# An antibody Fv against a hotdog fold thioesterase

The surface this antibody covers is a strand carrying two isoleucines and a lysine, together with nearby loops rich in charged side chains. It belongs to a hotdog fold thioesterase from Bacteroidota.

Target sequence: MSSIWKNKFTKETFDSICKSTLAEHLEIELVEVGEDYLKLKMPINEKTKQPMGLLHGGASLALSESAGSIASAMCVDNPFNQQPVGVEINGNHLRSATSGYANSVTKPIKIGRTLHVWNTEIFDDEGRLLCTSRLTIMIVKN

Starting heavy and light variable domains: VH: QVQLQQPGAELVQPGTSVRLSCKASGYNLTRYDIHWVKQRPGQGLEWIGEIDPLNGNTNYNEKFKTKATLTVDKSSSTAYMQLSSLTSEDSAVYYCTREDSSDGSYLYWGQGTLVTVSA VL: DIQMTQSPASLSASVGETVTITCRASGNNDDDFAWYQQKQGKSPQLLVYNTDTLADGVPSRFSGSESGTQYSLKINSLQPEDFGSYYCQHDSDTSTTFGSGTKLELK

The two are predicted to dock like this:
């Protein structure tokens, strides 16, 4: 299996990109850059819960949006010249969670010249599916 | 490793049709666009068209719009190009290639199929 | 449609020389530009994309550049394996156009 990435990010690069952004605030962390997938995690805590103490569906989609945007940035030569911009995200929230981590796995559906489409599945620490989502990214040239 | 496999040669009669195959391996065919390129002996490269294997949408060079038909069989991971109403002008090597990035370049190429149209 | 004028059509050079191949595109735009090498009897191979970015494994003696509508491929200190044909490519949202080619031959 060949790599889909033009430039794989290290944890240091990921942390630098996320500094002073929503992803840092939600404590989203890089877990692994595989050959055709990206894994992140986000803690289930007071910042990511909804009023009933469950993982907020919007926080799950923020994790998915972050994962797909980073994946697209790794698929282009220069993300400052070829900027990934979110167009649409949808998701189905299939299971609640109250603690531990939301663990995302992001894989490409399409890596086109102007549009990337990413599938992200989010699992609890026991491997149970919490959310499935699709993100459409437009690559905007500057 | 990404590979695009094409048969080496096709000998065909004028006025008939031929369907050229391009079998993708080492990646998911639907993730990237497939392009087709013609090269006559001793000549340069000519873009024929492209297909999005995810949904079957095509875009053709106007010169080839009535000559070539691009299709995909997702289940066999194979792209096809049908050439119709063959003449000697269609004798050429035909390459399939994969659009490898958002920059429109072609990193992976098939080895090409030599089509010979003989009387 | 974008017209591509590639020059020269053929070029003779010795090992160790530096050569430059050019393509002129009609009109200006933000479209992608690439260079390919093709050896006799083989498929084209990507050398440069995005005007000046070397594909993986391409030696640093190759470089791409642009000035206005003119795009250049420069090969410093030619090696025996560099002889063959070279093609530029202009890619837009709706079409792709290749240059007519330059045959680089050993002098």
């Amino acid at each position: 299996m060949s790599s889909i990435w033009k430039n794989k990010f290290t944890k240091e690069t990921f942390d630098s990109i996320c500094k002073s952004t929503l992803a840092e605030h939600l404590e989203i962390e890089l877990v692994e850059v595989g050959e055709d997938y990206l894994k992140l995690k986000m803690p289930i805590n007071e910042k990511t819960k909804q009023p009933m103490g469950l993982l907020h569906g919007g926080a799950s989609l923020a994790l998915s949006e972050s994962a797909g945007s980073i994946a697209s940035a790794m698929c282009v030569d220069n993300p400052f010249n070829q900027q990934p911009v979110g167009v649409e995200i949808n998701g189905n929230h299939l299971r609640s969670a109250t603690s531990g981590y939301a663990n995302s796995v992001t894989k490409p559906i399409k890596i086109g010249r102007t549009l990337h489409v990413w599938n992200t599945e989010i699992f609890d620490d026991e491997g149970r599916l919490l959310c499935t989502s699709r993100l459409t990214i437009m690559i905007v040239k500057n | 490793q990404v590979q695009l496999q094409q048969p080496g040669a096709e000998l065909v009669q004028p006025g008939t049709s031929v369907r050229l195959s391009c079998k993708a391996s080492g990646y998911n065919l639907t993730r990237y666009d497939i392009h087709w390129v013609k090269q006559r002996p001793g000549q340069g490269l000519e873009w024929i068209g492209e297909i999005d294997p995810l949904n079957g949408n095509t875009n053709y060079n106007e010169k080839f719009k009535t000559k070539a038909t691009l299709t995909v069989d997702k289940s066999s991971s194979t792209a096809y190009m049908q050439l119709s109403s063959l003449t000697s002008e269609d004798s050429a090597v035909y390459y399939c290639t994969r659009e490898d990035s958002s920059d429109g370049s072609y990193l992976y190429w098939g080895q090409g199929t030599l089509v010979t149209v003989s009387a | 449609d974008i017209q591509m004028t590639q020059s020269p059509a053929s070029l003779s050079a010795s090992v160790g020389e530096t050569v430059t191949i050019t393509c002129r595109a009609s009109g200006n735009n933000d479209d992608d530009f690439a260079w390919y090498q093709q050896k006799q009897g083989k498929s084209p191979q990507l050398l440069v994309y995005n005007t000046d970015t070397l594909a993986d494994g391409v030696p640093s003696r190759f470089s791409g550049s642009e000035s206005g509508t003119q795009y250049s491929l420069k090969i410093n200190s030619l090696q025996p394996e560099d002889f063959g044909s070279y093609y530029c490519q202009h890619d837009s949202d709706t079409s792709t156009t290749f240059g007519s080619g330059t045959k680089l031959e050993l002098k």

All structures and binding effects here are computed, and none is measured. Residues are numbered sequentially along each chain, not by an antibody scheme, and binder residues are labelled heavy or light. Each variant is built on and compared with the template, the best design so far.

## CDR-H1 and CDR-H2

Q: After heavy R31W, how well does this binder bind?

A: Probably better than before. In CDR-H1, heavy R31 forms a salt bridge with target D36. Tryptophan gives that up but lies against target I4, D36 and P108, keeping the hydrogen bonds to the backbone of target P108 and I111. Light N50 also gains a hydrogen bond to target D77. A broad ring seems to suit this partly nonpolar patch better than a charge does. The edit enters the template.

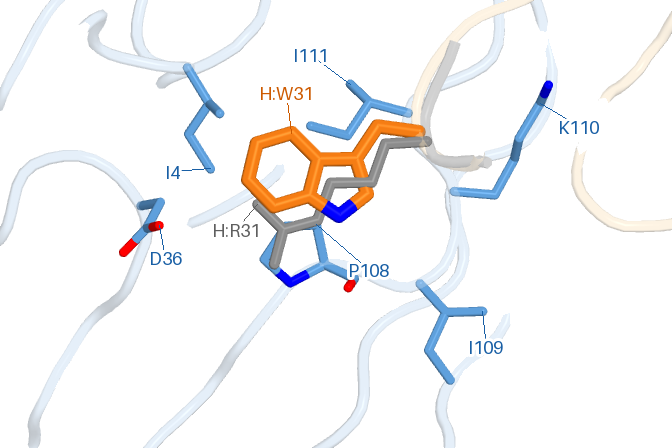
Heavy R31W beside target I4, D36, P108 and I111, with the old side chain gray, the new one orange and target residues blue. Only one of the repeated predictions is pictured each time, with dashes for its possible hydrogen bonds; only those that persist from model to model count as bonds in the text.

Q: Are heavy G26Q and P53Y together likely to make the binder stickier toward the target?

A: No, likely less sticky. In CDR-H1, heavy G26 only grazes target S2, while glutamine hydrogen-bonds to the backbone of target M1. In CDR-H2, heavy P53 brushes target K110, but tyrosine finds no lasting partner. Replacing glycine or proline can disturb a loop's shape, though the cost cannot be assigned to either edit. Neither is kept.

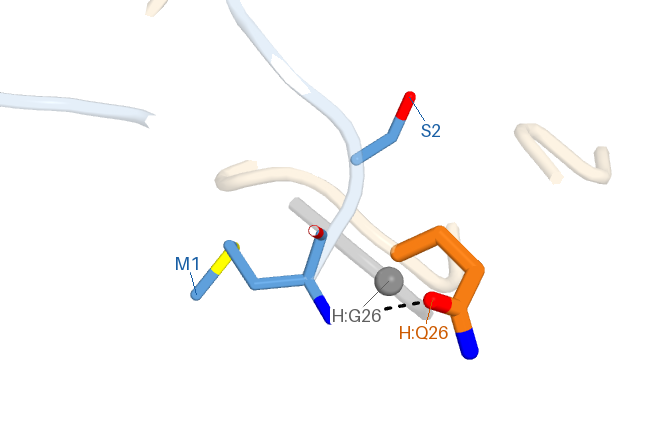
Heavy G26Q with target M1 and S2.

Q: Which direction does the affinity for the target move with heavy D52Y?

A: Sharply downward, by prediction. Heavy D52 in CDR-H2 forms a salt bridge with target K110. Tyrosine rests against that lysine but cannot balance its charge, which probably explains the loss despite a new hydrogen bond from heavy S102 to target K6. The aspartate stays.

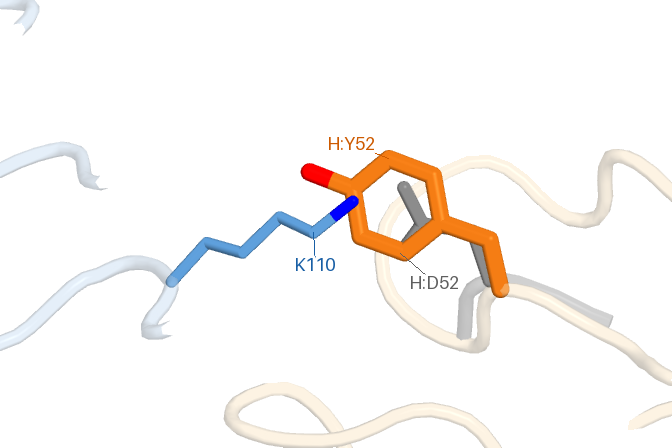
Heavy D52Y with target K110.

## Around target R113

Q: After light D32S, how well does this binder bind?

A: Probably about as well as before. Light D32 in CDR-L1 forms salt bridges with target R113 and K141, whereas serine holds no steady contact. Exposed charge pairs can be worth little, since water competes for both partners, and that may apply here. The template is unchanged.

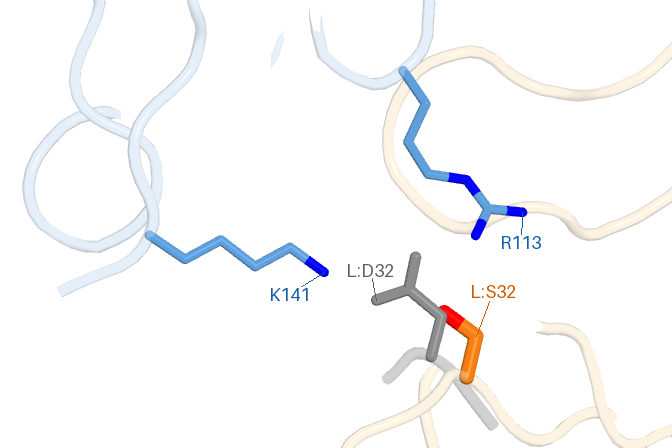
Light D32S with target R113 and K141.

Q: Is light D91S likely to make the binder stickier toward the target?

A: Yes, likely stickier. In CDR-L3, serine trades the aspartate's salt bridge and packing with target R113 for a hydrogen bond, and keeps a backbone hydrogen bond to it. Heavy S101 settles against target G112, while heavy W31 loses its bond to the target P108 backbone. Several other acids surround the arginine, so removing this one may ease their mutual repulsion. The edit joins the template.

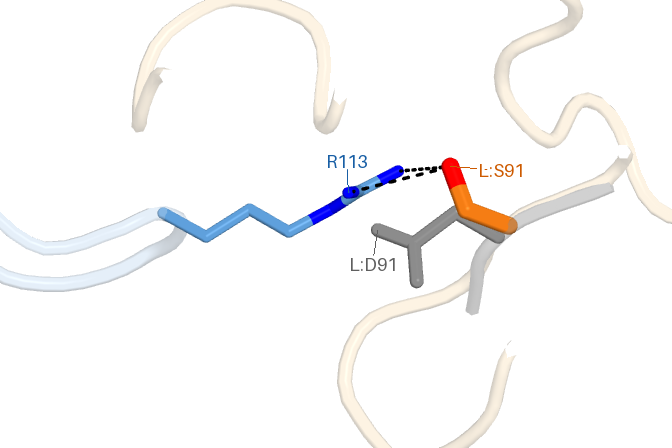
Light D91S with target R113.

Q: Which direction does the affinity for the target move with heavy G104Y?

A: Downward, the prediction says. Heavy G104 in CDR-H3 only skims target R113, and tyrosine presses against it. Contacts appear with target C75 and D77, but light D93 loses its salt bridge to target R113 and heavy S101 leaves target G112. The ring may crowd its neighbours, so the template keeps glycine.

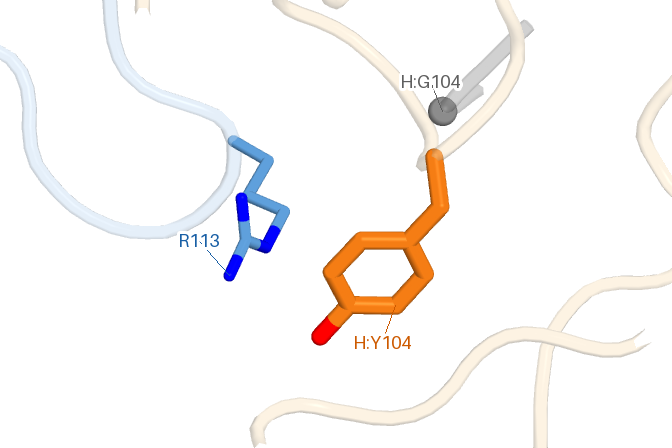
Heavy G104Y with target R113.

## The heavy loops along target K110 to R113

Q: After heavy P53W, how well does this binder bind?

A: Probably far less well than before. Like tyrosine earlier, tryptophan replaces the proline's faint contact with target K110 with nothing steady. Light Y49 gains contact with target D77, but heavy S102 loses its hydrogen bond there and heavy S101 leaves target G112. Proline may hold CDR-H2 in the shape that presents the adjacent heavy D52. It stays.

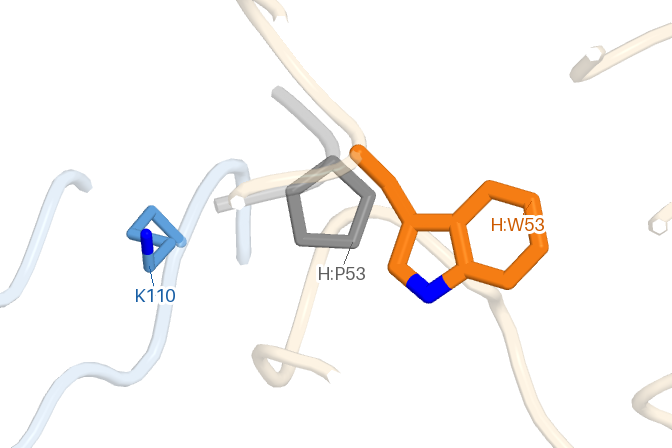
Heavy P53W with target K110.

Q: Are heavy S101L and S102A together likely to make the binder stickier toward the target?

A: No, likely much less sticky. In CDR-H3, heavy S101 hydrogen-bonds to the target I111 backbone and nestles against target I111 and G112; leucine leans on target K6 instead. Heavy S102 touches target V76 and hydrogen-bonds to target D77 and Q82; alanine merely grazes target Q82 and R113. Losing the hydroxyls plausibly unseats the loop, though each edit's share is unknown. Both are dropped.

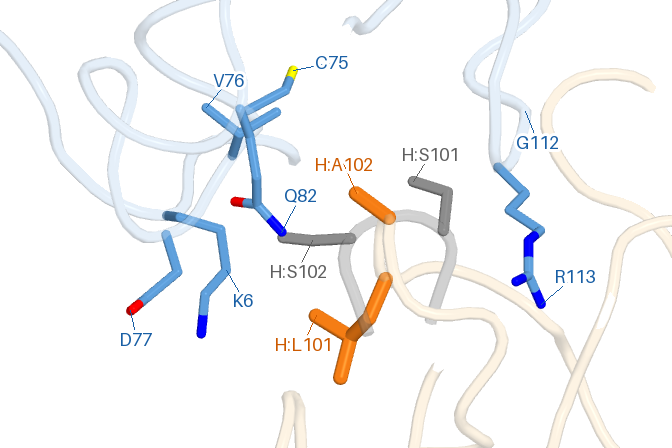
Heavy S101L and S102A with target K6, V76, D77, Q82, G112 and R113.

Q: Which direction does the affinity for the target move with heavy S101L and G104V?

A: Steeply downward, as modelled. Leucine contacts target K6 and I111 but lacks the serine's hydrogen bond, and valine presses on target R113, which glycine only skims. That arginine gains a salt bridge with heavy E50 but loses those with light D32 and D93. Heavy S101L is a suspect, being in both variants that carry it without either faring well, yet it is never tested alone. Neither edit is kept.

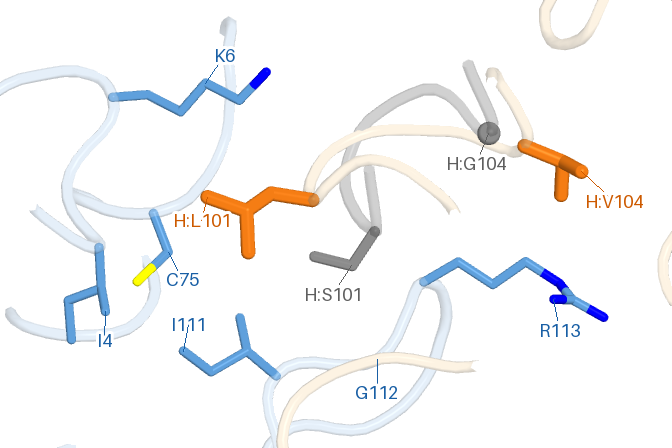
Heavy S101L and G104V with target K6, I111, G112 and R113.

## CDR-L3 and CDR-H1

Q: After light S92T, how well does this binder bind?

A: Probably about as well as before. Light S92 in CDR-L3 has only a faint contact with target R113, and threonine makes a backbone hydrogen bond to it. The side chains are chemically alike, and the bond appears to add little. The template keeps serine.

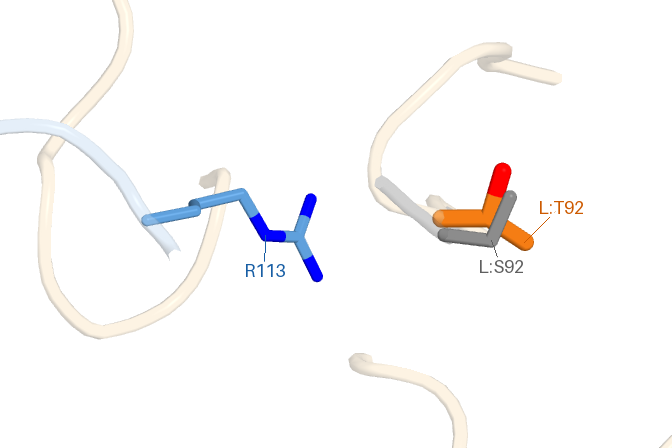
Light S92T with target R113.

Q: Is heavy T30L likely to make the binder stickier toward the target?

A: No, likely less sticky. At this CDR-H1 position, threonine and leucine both just brush target I109 and K110, so the greasier side chain gains no packing. Heavy S101 loses contact with target G112, but the contacts offer no clear explanation. The edit is discarded.

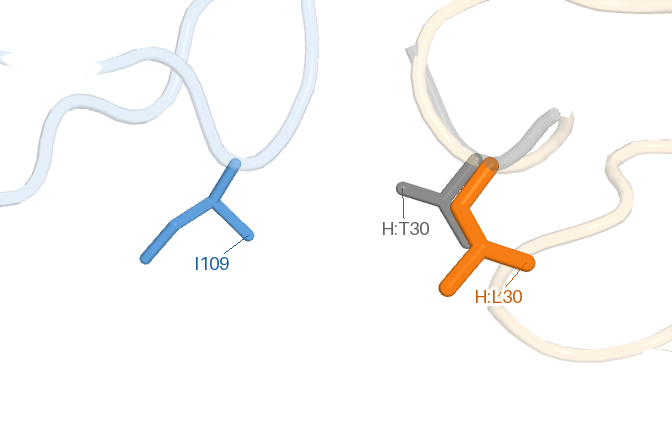
Heavy T30L with target I109.

Q: Which direction does the affinity for the target move with heavy W31S and Y32F?

A: Far downward in the prediction, although the variant cannot be placed reliably on the target, so its contacts are unknown. In the template, heavy W31 covers target I4, D36 and P108, and heavy Y32 lies against target I111. Serine removes a large ring and phenylalanine a hydroxyl. The lost ring is a plausible cause, but the edits are not separated. Both are dropped.

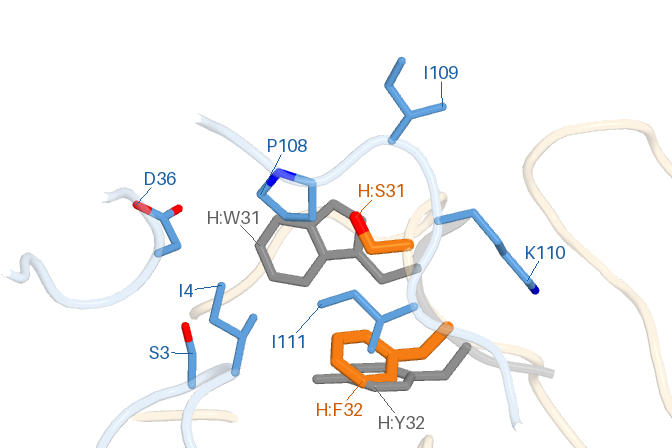
Heavy W31S and Y32F with target I4, D36, P108 and I111.

## Between target D77 and R113

Q: After heavy G104H, how well does this binder bind?

A: Probably less well than before. Unlike glycine, histidine lies against target R113 and hydrogen-bonds to it. Contacts also form with target C75 and D77, but heavy L54, S101 and S102 lose their packing with target K110, G112 and V76, respectively. As with tyrosine, added bulk seems to shift the surrounding fit. Glycine stays.

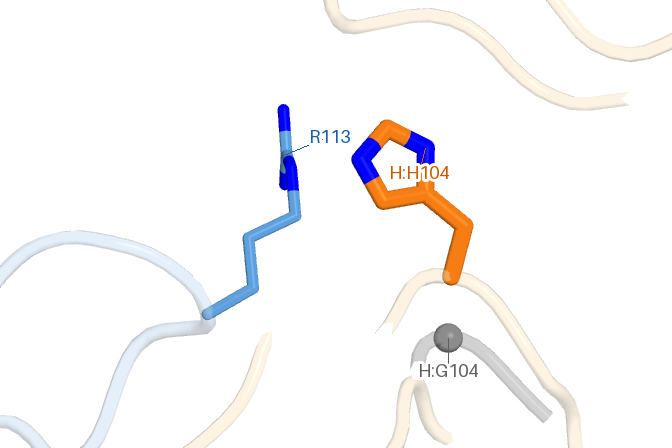
Heavy G104H with target R113.

Q: Are heavy D103N and light S92W together likely to make the binder stickier toward the target?

A: Yes, likely stickier. In the template, heavy D103 of CDR-H3 sits near target D77, a like charge, and neutral asparagine hydrogen-bonds to it instead. Light W92 only grazes target R113, as serine does, and light D93 loses its salt bridge to that arginine. Relief of repulsion is the readiest explanation, but neither edit is tested alone. Both enter the template.

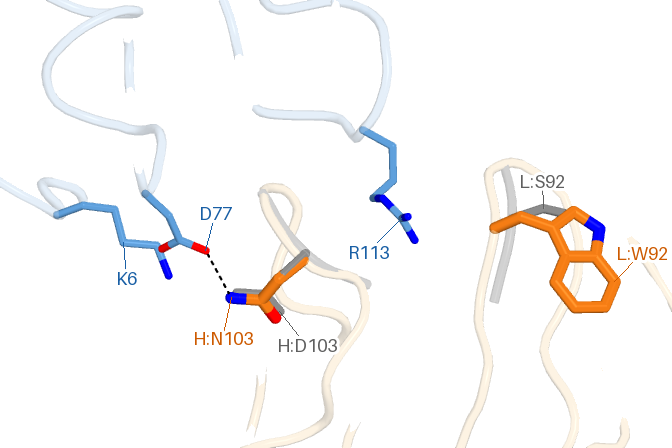
Heavy D103N and light S92W with target K6, D77 and R113.

Q: Which direction does the affinity for the target move with heavy S102G?

A: Downward, as computed. Glycine keeps a backbone hydrogen bond to target Q82 but loses the serine's other bonds to target D77 and Q82 and its contact with target V76. Despite some new contacts elsewhere, heavy E99 loses its salt bridge to target R113, and heavy S101 its bond to target I111. The hydroxyl probably helps anchor CDR-H3, and serine stays.

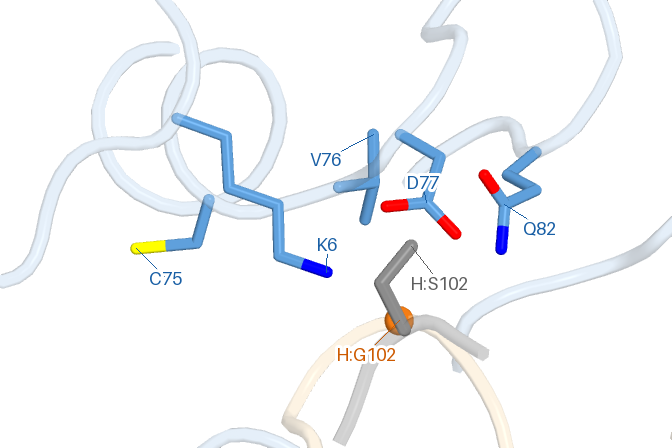
Heavy S102G with target V76, D77 and Q82.

## What this surface wants

The best design carries heavy R31W and D103N with light D91S and S92W. It is predicted to bind far better than the starting design, and its interface is modelled with confidence.

Final sequences: VH: QVQLQQPGAELVQPGTSVRLSCKASGYNLTWYDIHWVKQRPGQGLEWIGEIDPLNGNTNYNEKFKTKATLTVDKSSSTAYMQLSSLTSEDSAVYYCTREDSSNGSYLYWGQGTLVTVSA VL: DIQMTQSPASLSASVGETVTITCRASGNNDDDFAWYQQKQGKSPQLLVYNTDTLADGVPSRFSGSESGTQYSLKINSLQPEDFGSYYCQHSWDTSTTFGSGTKLELK

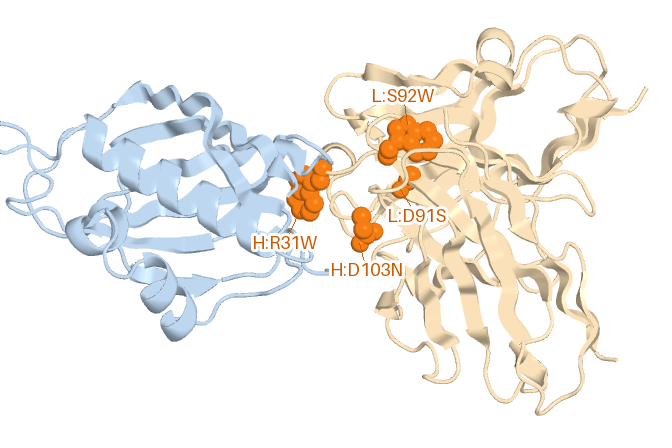
The whole final complex, with the target pale blue, the binder pale orange and side chains that differ from the start as orange spheres.

Along the target's strand, the predictions favor a broad aromatic side chain at heavy 31, covering target I4, D36 and P108, with heavy Y32 against target I111. They favor an acid at heavy 52, which joins heavy D33 in pairing with target K110, and retaining proline at heavy 53.

In CDR-H3, they favor small polar side chains: serine at heavy 102 for target D77 and Q82, and probably serine at heavy 101 for the target I111 backbone and neutral asparagine at heavy 103 beside target D77. Target R113 pairs with heavy E99 and light D32, but does not appear to need every nearby acid: serine is preferred at light 91 and tolerated at light 32.

The predictions argue against rings at heavy 52, 53 and 104, leucine at heavy 30, and stripping the CDR-H3 serines of their hydroxyls.